# Shaping a nanobody against an acyl carrier protein

The target is acyl carrier protein from Bacteroidota: MKEELLYKIAEILEEDEITIEDELNGFDEWDSLTGLSIIALVDSEYNKTLSNEQIKQFVTVGDLVAFILE

The starting nanobody, numbered sequentially along its chain, is: QVQLVESGGGVVQPGRSLRLSCAASGSVSSISRMGWYRQAPGKQRELVASIRIRKDRINYADSVKGRFTISRDNSKNTMYLQMNSLKPEDTAVYYCYAILDREGRVVVTPSDYYWGQGTQVTVSS

The two are predicted to dock like this:
Amino acid sequence: MKEELLYKIAEILEEDEITIEDELNGFDEWDSLTGLSIIALVDSEYNKTLSNEQIKQFVTVGDLVAFILE
Amino acid sequence: QVQLVESGGGVVQPGRSLRLSCAASGSVSSISRMGWYRQAPGKQRELVASIRIRKDRINYADSVKGRFTISRDNSKNTMYLQMNSLKPEDTAVYYCYAILDREGRVVVTPSDYYWGQGTQVTVSS
């Protein structure tokens, strides 16, 4: 569900608090390594392919979540 | 469990400045994030600036970077938004908000937000 996905994203980003309005570039841990972790999560648990180019286009956490859950 | 009171709004000409204040009372030690949203007529509300208190990190919307500065005075439990070089597109109701910590909660939902009543800022010639 949406909340469970948000929790997993926060764990990857090492954040103790996350909102859908947060900008991805505002997280200290938002980088290519955590991007790869998110790509792996999406492939393994949501059966979607997310490219490195696509992940760079998302601005907010909400944008990312909407893509994953569509 | 927290009350937020905004002040400092008004009508100003383009290029001028305003300073908004948000005084917090109640469970202020539980606040994990404070900031400002704004909503123009017919538009969705948008984040303007925020402070993540434990991370000591400040974020600004791109549209206000370099013009607006958010700050806190710990002795007064008051947050400020200094708005310089105001433009007509900055016209909106500005809302102070706070998010309180809750045990073990990582994911913030709309029910976790505490809002002030809003203060009108109008930038017009």

Every structure here is predicted, and every change in binding is a computer model's judgment of those structures rather than a measurement.

## The CDR2 and CDR3 contacts

What happens when p.Arg57Tyr and p.Asp101Arg are made together? The binder's Arg57 forms salt bridges with target Glu15 and Asp28 and a hydrogen bond to the Gly26 backbone, while its Asp101 has no stable partner.

Result: The variant is far superior by the score, and both mutations are kept. Tyr57 hydrogen-bonds to target Glu23 and lies against Glu23, Asn25 and Gly26. Arg101 engages the charge and backbone of target Asp16, and binder Arg33 and Leu47 gain contacts. Replacing an acid with a base plausibly suits this acidic surface, but neither mutation can be credited alone.

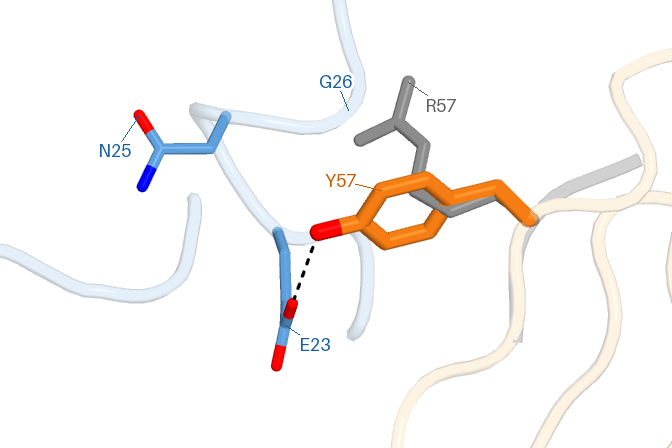
The p.Arg57Tyr site, with the old binder laid onto the new pose: old side chain gray, new one orange, and target Glu23, Asn25 and Gly26 blue. Here and below, any dashes link polar atoms that lie close in one sampled model; only those that persist from model to model count as bonds in the text.

How does p.Val108His fare? Binder Val108 rests against target Glu17, Ile18 and Thr19, and its backbone hydrogen-bonds to that of Ile18.

Result: It is inferior by the score to the best design so far, so valine stays. His108 touches and hydrogen-bonds to Glu17 but gives up Ile18 and Thr19, and binder Arg105 loses its salt bridge to Glu17. The new polar contact probably cannot repay the lost backbone pairing.

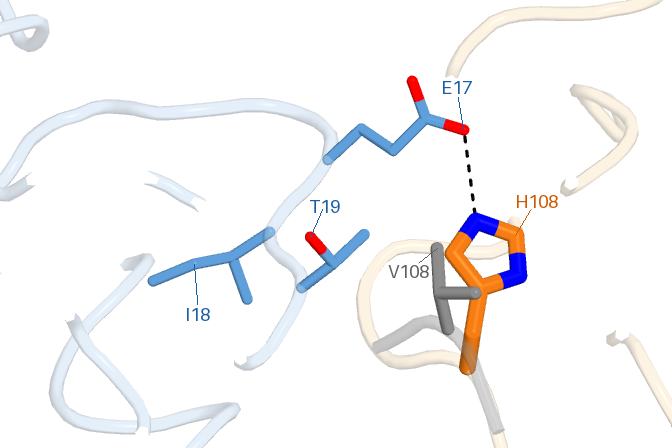
Mutation p.Val108His beside target Glu17, Ile18 and Thr19.

What do p.Arg52Ser and p.Tyr57Asp do as a pair? Binder Arg52 has a salt bridge to target Glu15, bonds to the Gly26 backbone and leans on Phe27. Tyr57 covers target Glu23, Asn25 and Gly26.

Result: The pair is predicted to be very harmful and is dropped. The model cannot place the binder reliably. Lost positive charge and a new acid near Glu23 could both contribute.

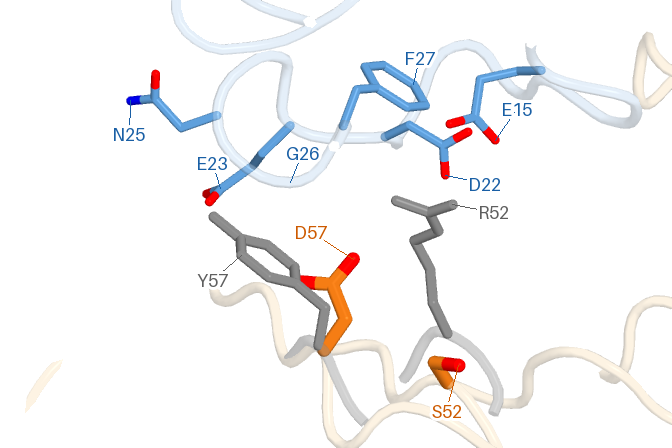
Mutations p.Arg52Ser and p.Tyr57Asp laid onto the earlier pose, near target Glu15, Glu23, Gly26 and Phe27.

Does p.Thr109His matter, given that binder Thr109 only grazes target Glu3?

Result: By the score it is far inferior, and threonine remains. No dependable binding arrangement emerges, and the faint original contact does not explain so large a loss.

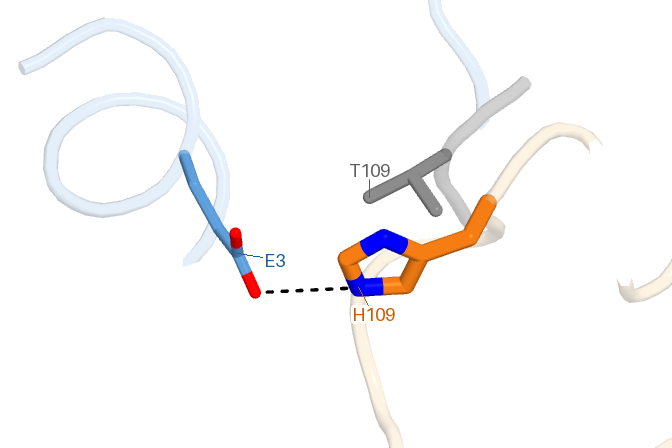
Mutation p.Thr109His with target Glu3.

What follows from p.Tyr57Phe with p.Val106Gln? Binder Tyr57 hydrogen-bonds to target Glu23. Val106 sits against target Tyr7 and Asp16 and pairs with the Ile18 backbone.

Result: The prediction is a very harmful change, with the binder's position uncertain, and neither mutation is kept. Removing the hydroxyl may cost a hydrogen bond, and polar glutamine may fit valine's place poorly, but the effects cannot be separated.

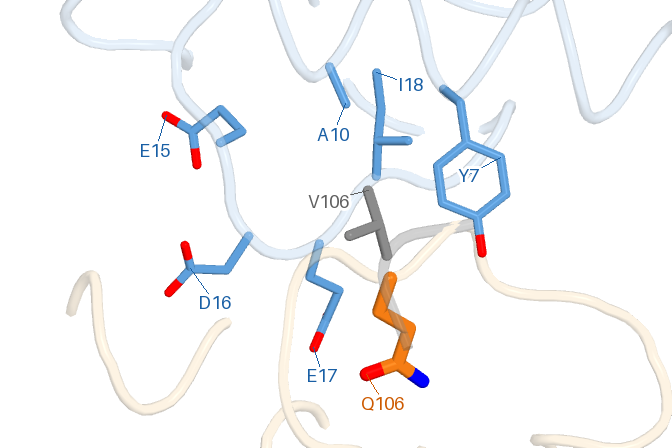
Mutation p.Val106Gln among target residues including Tyr7, Asp16 and Ile18.

## Around target Glu17 and Glu21

What is the effect of p.Arg33His in CDR1? Binder Arg33 forms salt bridges with target Glu17 and Asp22, bonds to the Glu17 backbone and lies along Glu17 and Thr19.

Result: This variant is far inferior by the score and yields no trustworthy complex, so Arg33 stays. Histidine, shorter and mostly uncharged, probably cannot span those acids.

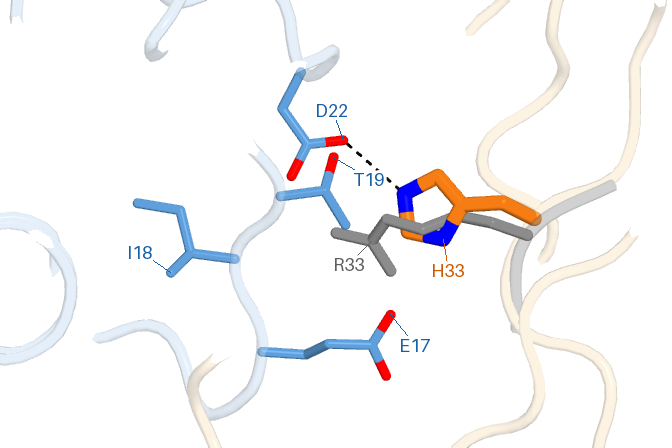
Mutation p.Arg33His facing target Glu17, Ile18, Thr19 and Asp22.

And p.Tyr113Arg? Binder Tyr113, in CDR3, touches target Glu21 and hydrogen-bonds to it.

Result: Arginine is predicted to be very harmful here and is discarded. The model finds no convincing placement. A base near an acid looks attractive, but the ring's shape may matter more, perhaps in supporting the loop.

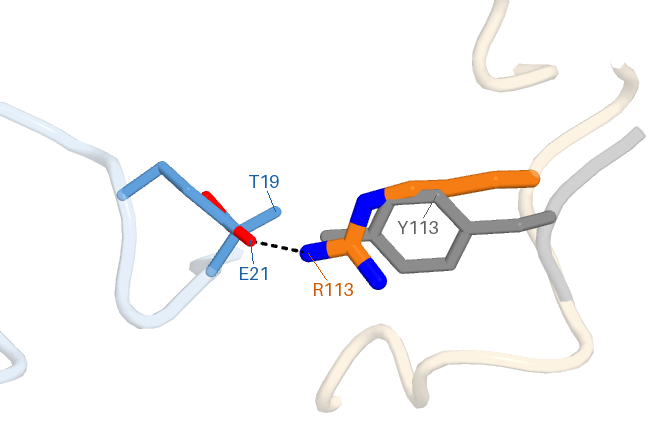
Mutation p.Tyr113Arg near target Thr19 and Glu21.

Where do p.Ser32Arg and p.Val106Ile lead? Binder Ser32 hydrogen-bonds to target Glu17, while Val106 meets target Tyr7, Asp16 and the Ile18 backbone.

Result: They give a far inferior design by the score, with no reliable docking, and both are dropped. Each side chain grows, so crowding is possible at either site.

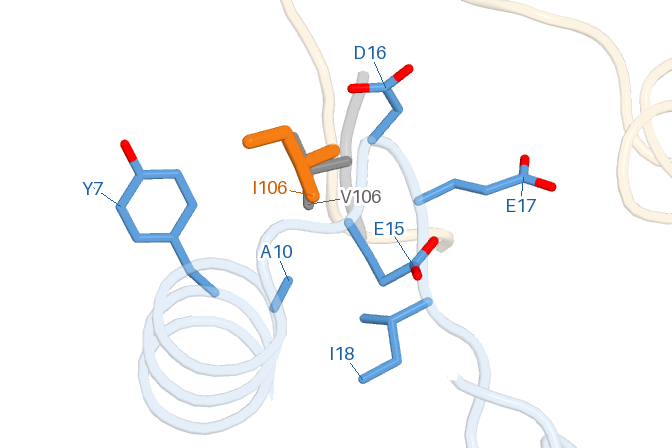
Mutation p.Val106Ile with nearby target residues, including Tyr7, Asp16 and Ile18.

## CDR2 and the target stretch from Glu15 to Phe27

What does p.Arg52Ile do? Binder Arg52 still reaches target Glu15, the Gly26 backbone and Phe27.

Result: The mutation is predicted to be helpful and joins the best design so far. Ile52 rests against target Asp22, and binder Lys55 regains the salt bridge to Glu15 seen in the starting design. Charge at position 52 thus seems dispensable, perhaps because a neighbour can serve the same acid.

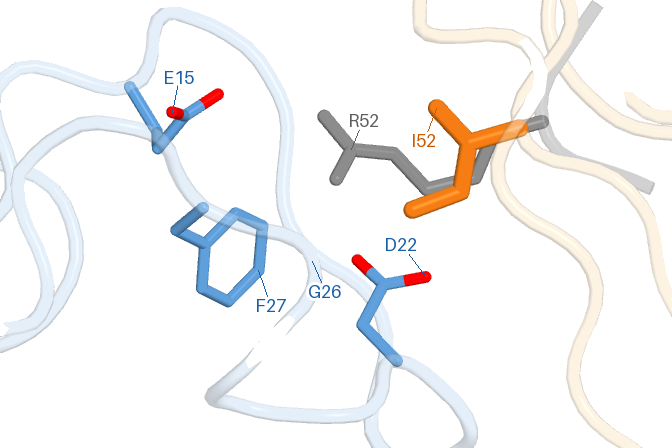
Mutation p.Arg52Ile with target Glu15, Asp22, Gly26 and Phe27.

What does one extra methylene change in p.Asn59Gln? Binder Asn59 bonds to the backbone of target Glu21 and touches Glu23.

Result: Glutamine is superior by the score and is carried forward. It keeps those contacts and adds a hydrogen bond to the Glu23 backbone, probably because the same amide now reaches farther.

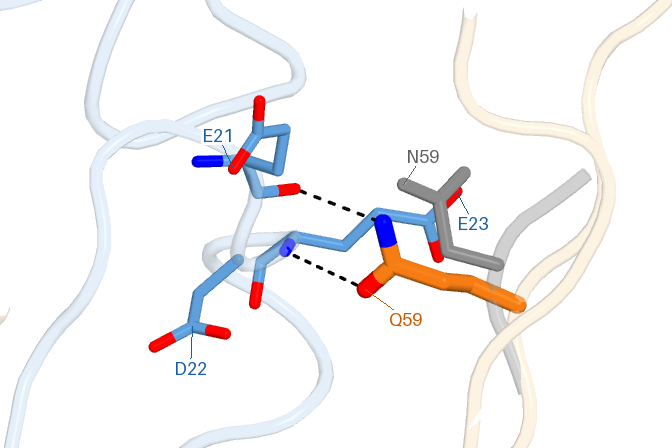
Mutation p.Asn59Gln alongside target Glu21, Asp22 and Glu23.

How does the design respond to p.Lys55Tyr? Binder Lys55 forms a salt bridge with target Glu15.

Result: The change is predicted to be very harmful, and lysine is retained. The complex can no longer be modelled with confidence. With Arg52 already gone, Glu15 may be left without a positive partner.

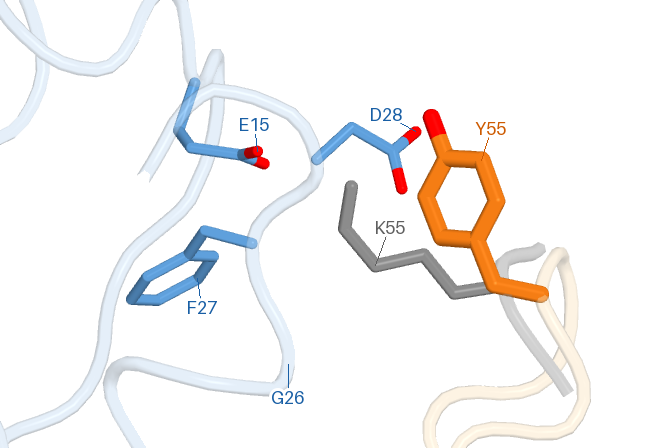
Mutation p.Lys55Tyr laid onto the earlier pose, with target Glu15, Gly26, Phe27 and Asp28.

What if p.Tyr57Arg restores the starting residue? Binder Tyr57 bonds to target Glu23 and also covers Asn25 and Gly26.

Result: The reversal is predicted to be harmless, about level with the best design so far, which keeps tyrosine. Arg57 forms a salt bridge with Glu23, bonds to Asn25 and touches Gly26. Either long, polar-tipped side chain seems to serve. This hints that p.Asp101Arg mattered in the first variant, although the neighbouring residues have since changed.

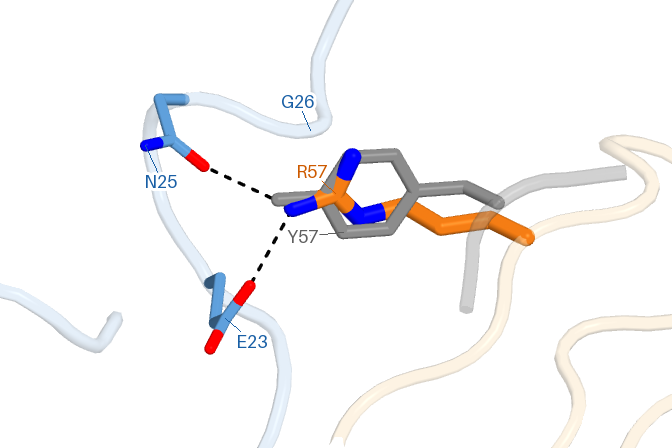
Mutation p.Tyr57Arg against target Glu23, Asn25 and Gly26.

How do p.Tyr57Ile and p.Ile99Leu compare with the best design so far? Binder Tyr57 holds the same patch around target Glu23, and Ile99, in CDR3, only brushes target Glu17 and Thr19.

Result: Together they are far inferior by the score and are set aside. Ile57 contacts target Phe27 instead, and Leu99 only skims Glu17. Binder Arg33 and Val106 lose some packing, though Lys55 and Gln59 gain contacts. Leaving the Glu23 patch is a plausible cost, but Leu99 may share the blame.

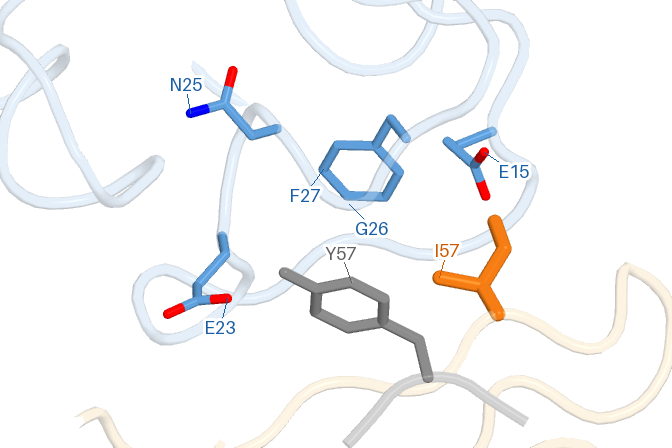
Mutation p.Tyr57Ile with target Glu15, Glu23, Asn25, Gly26 and Phe27.

## CDR3 and binder position 57

What comes of p.Arg105Ser? Binder Arg105 makes a salt bridge with target Glu17.

Result: Serine is predicted to be very harmful, so arginine stays. Ser105 makes only glancing contact with target Asp16, while binder Arg33 loses its bond to the Glu17 backbone and Tyr57 lets go of target Asn25. Serine likely lacks both the reach and the charge needed.

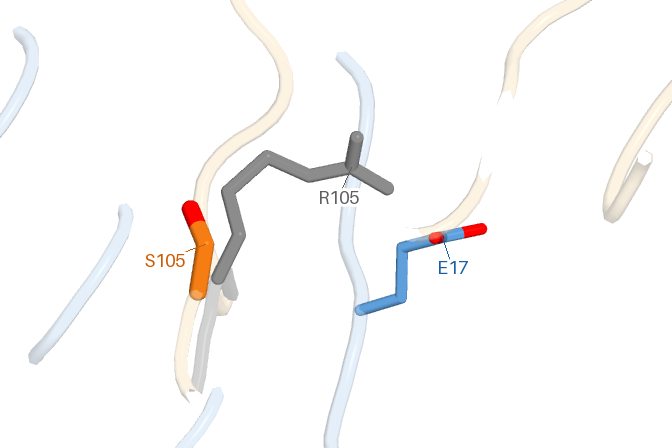
Mutation p.Arg105Ser near target Glu17.

What about p.Tyr57Asp combined with p.Tyr113Ala? These binder tyrosines hydrogen-bond to target Glu23 and Glu21, respectively.

Result: By the score the combination is far inferior, and both tyrosines remain. The binder has no clear predicted position. Aspartate may repel Glu23 and alanine's side chain cannot hydrogen-bond, so either could be responsible.

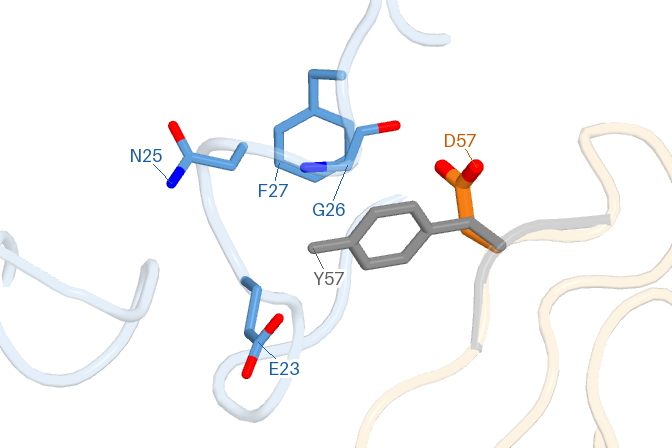
Mutation p.Tyr57Asp laid onto the earlier pose, beside target Glu23, Asn25, Gly26 and Phe27.

How do p.Tyr57Gln and p.Leu100Ile turn out? Binder Tyr57 spans target Glu23, Asn25 and Gly26, whereas Leu100 scarcely reaches target Glu17.

Result: This pair is predicted to be very harmful and is not adopted. Gln57 bonds only to the Gly26 backbone, Ile100 has no lasting contact, and binder Arg33 loses its packing against Glu17. Glutamine may cover too little of the patch, or isoleucine may disturb CDR3.

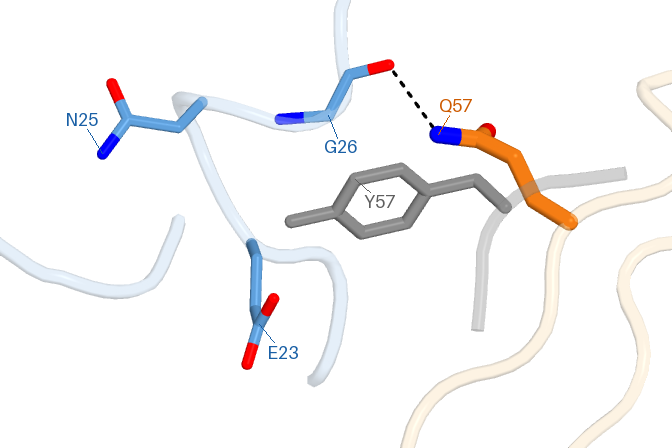
Mutation p.Tyr57Gln facing target Glu23, Asn25 and Gly26.

What does an aromatic ring bring in p.Val106Phe? Binder Val106 sits against target Tyr7 and Asp16, its backbone paired with Ile18.

Result: The variant is far inferior by the score, and valine is kept. Phe106 retains the Ile18 pairing and adds a backbone bond to Asp16, but its packing shifts to target Glu17. Binder Arg105 leaves Glu17 for target Tyr7, Ala10 and Glu11, and Tyr113 loses its bond to Glu21. The bulky ring appears to displace a valuable salt bridge.

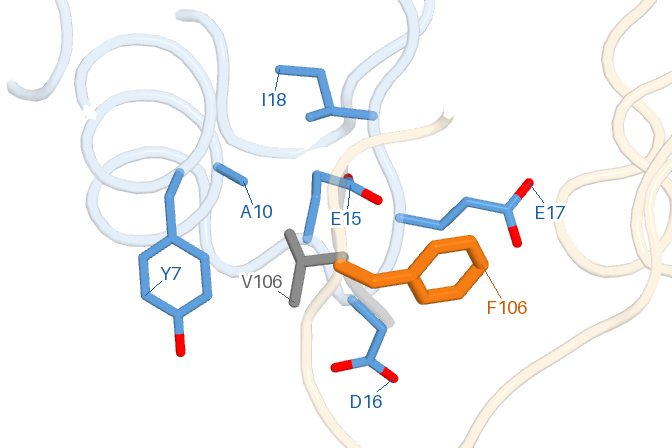
Mutation p.Val106Phe among target Tyr7, Ala10, Glu15, Asp16, Glu17 and Ile18.

## The whole interface

The best design overall carries p.Arg52Ile, p.Arg57Tyr, p.Asn59Gln and p.Asp101Arg. It is far superior to the start by the score, and its interface is predicted with confidence.

Its sequence is: QVQLVESGGGVVQPGRSLRLSCAASGSVSSISRMGWYRQAPGKQRELVASIIIRKDYIQYADSVKGRFTISRDNSKNTMYLQMNSLKPEDTAVYYCYAILRREGRVVVTPSDYYWGQGTQVTVSS

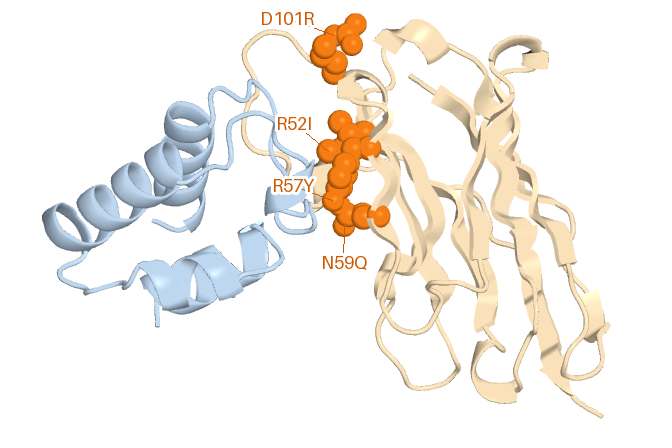
The final complex, with the target pale blue, the binder pale orange and side chains that differ from the start as orange spheres.

The predictions favor long, positive side chains aimed at particular target acids: binder Arg33 at Glu17 and Asp22, Lys55 at Glu15, and Arg105 at Glu17. Binder Arg54 pairs with target Asp16 but is untested, and Arg101, though retained, is not among the final design's main contacts. Placement seems to count for more than total charge, since isoleucine is preferred to arginine at binder position 52, and tyrosine at 113.

In CDR3, they favor compact valines at 106 and 108, whose backbones pair with target Ile18 while the untested Val107 lies against the helix bearing Glu3, Leu6 and Tyr7. Around target Glu21 and Glu23, they favor hydrogen-bonding side chains with reach: binder Tyr113, Gln59, and tyrosine or arginine at 57, with framework Tyr37 and Leu47 also meeting Glu21.

The predictions argue against replacing binder Arg33, Lys55 or Arg105 with neutral residues, adding bulk at 106 or 108, and putting histidine at 109. Acidic, shorter or purely hydrophobic residues at 57 also look risky, although that evidence comes only from paired mutations.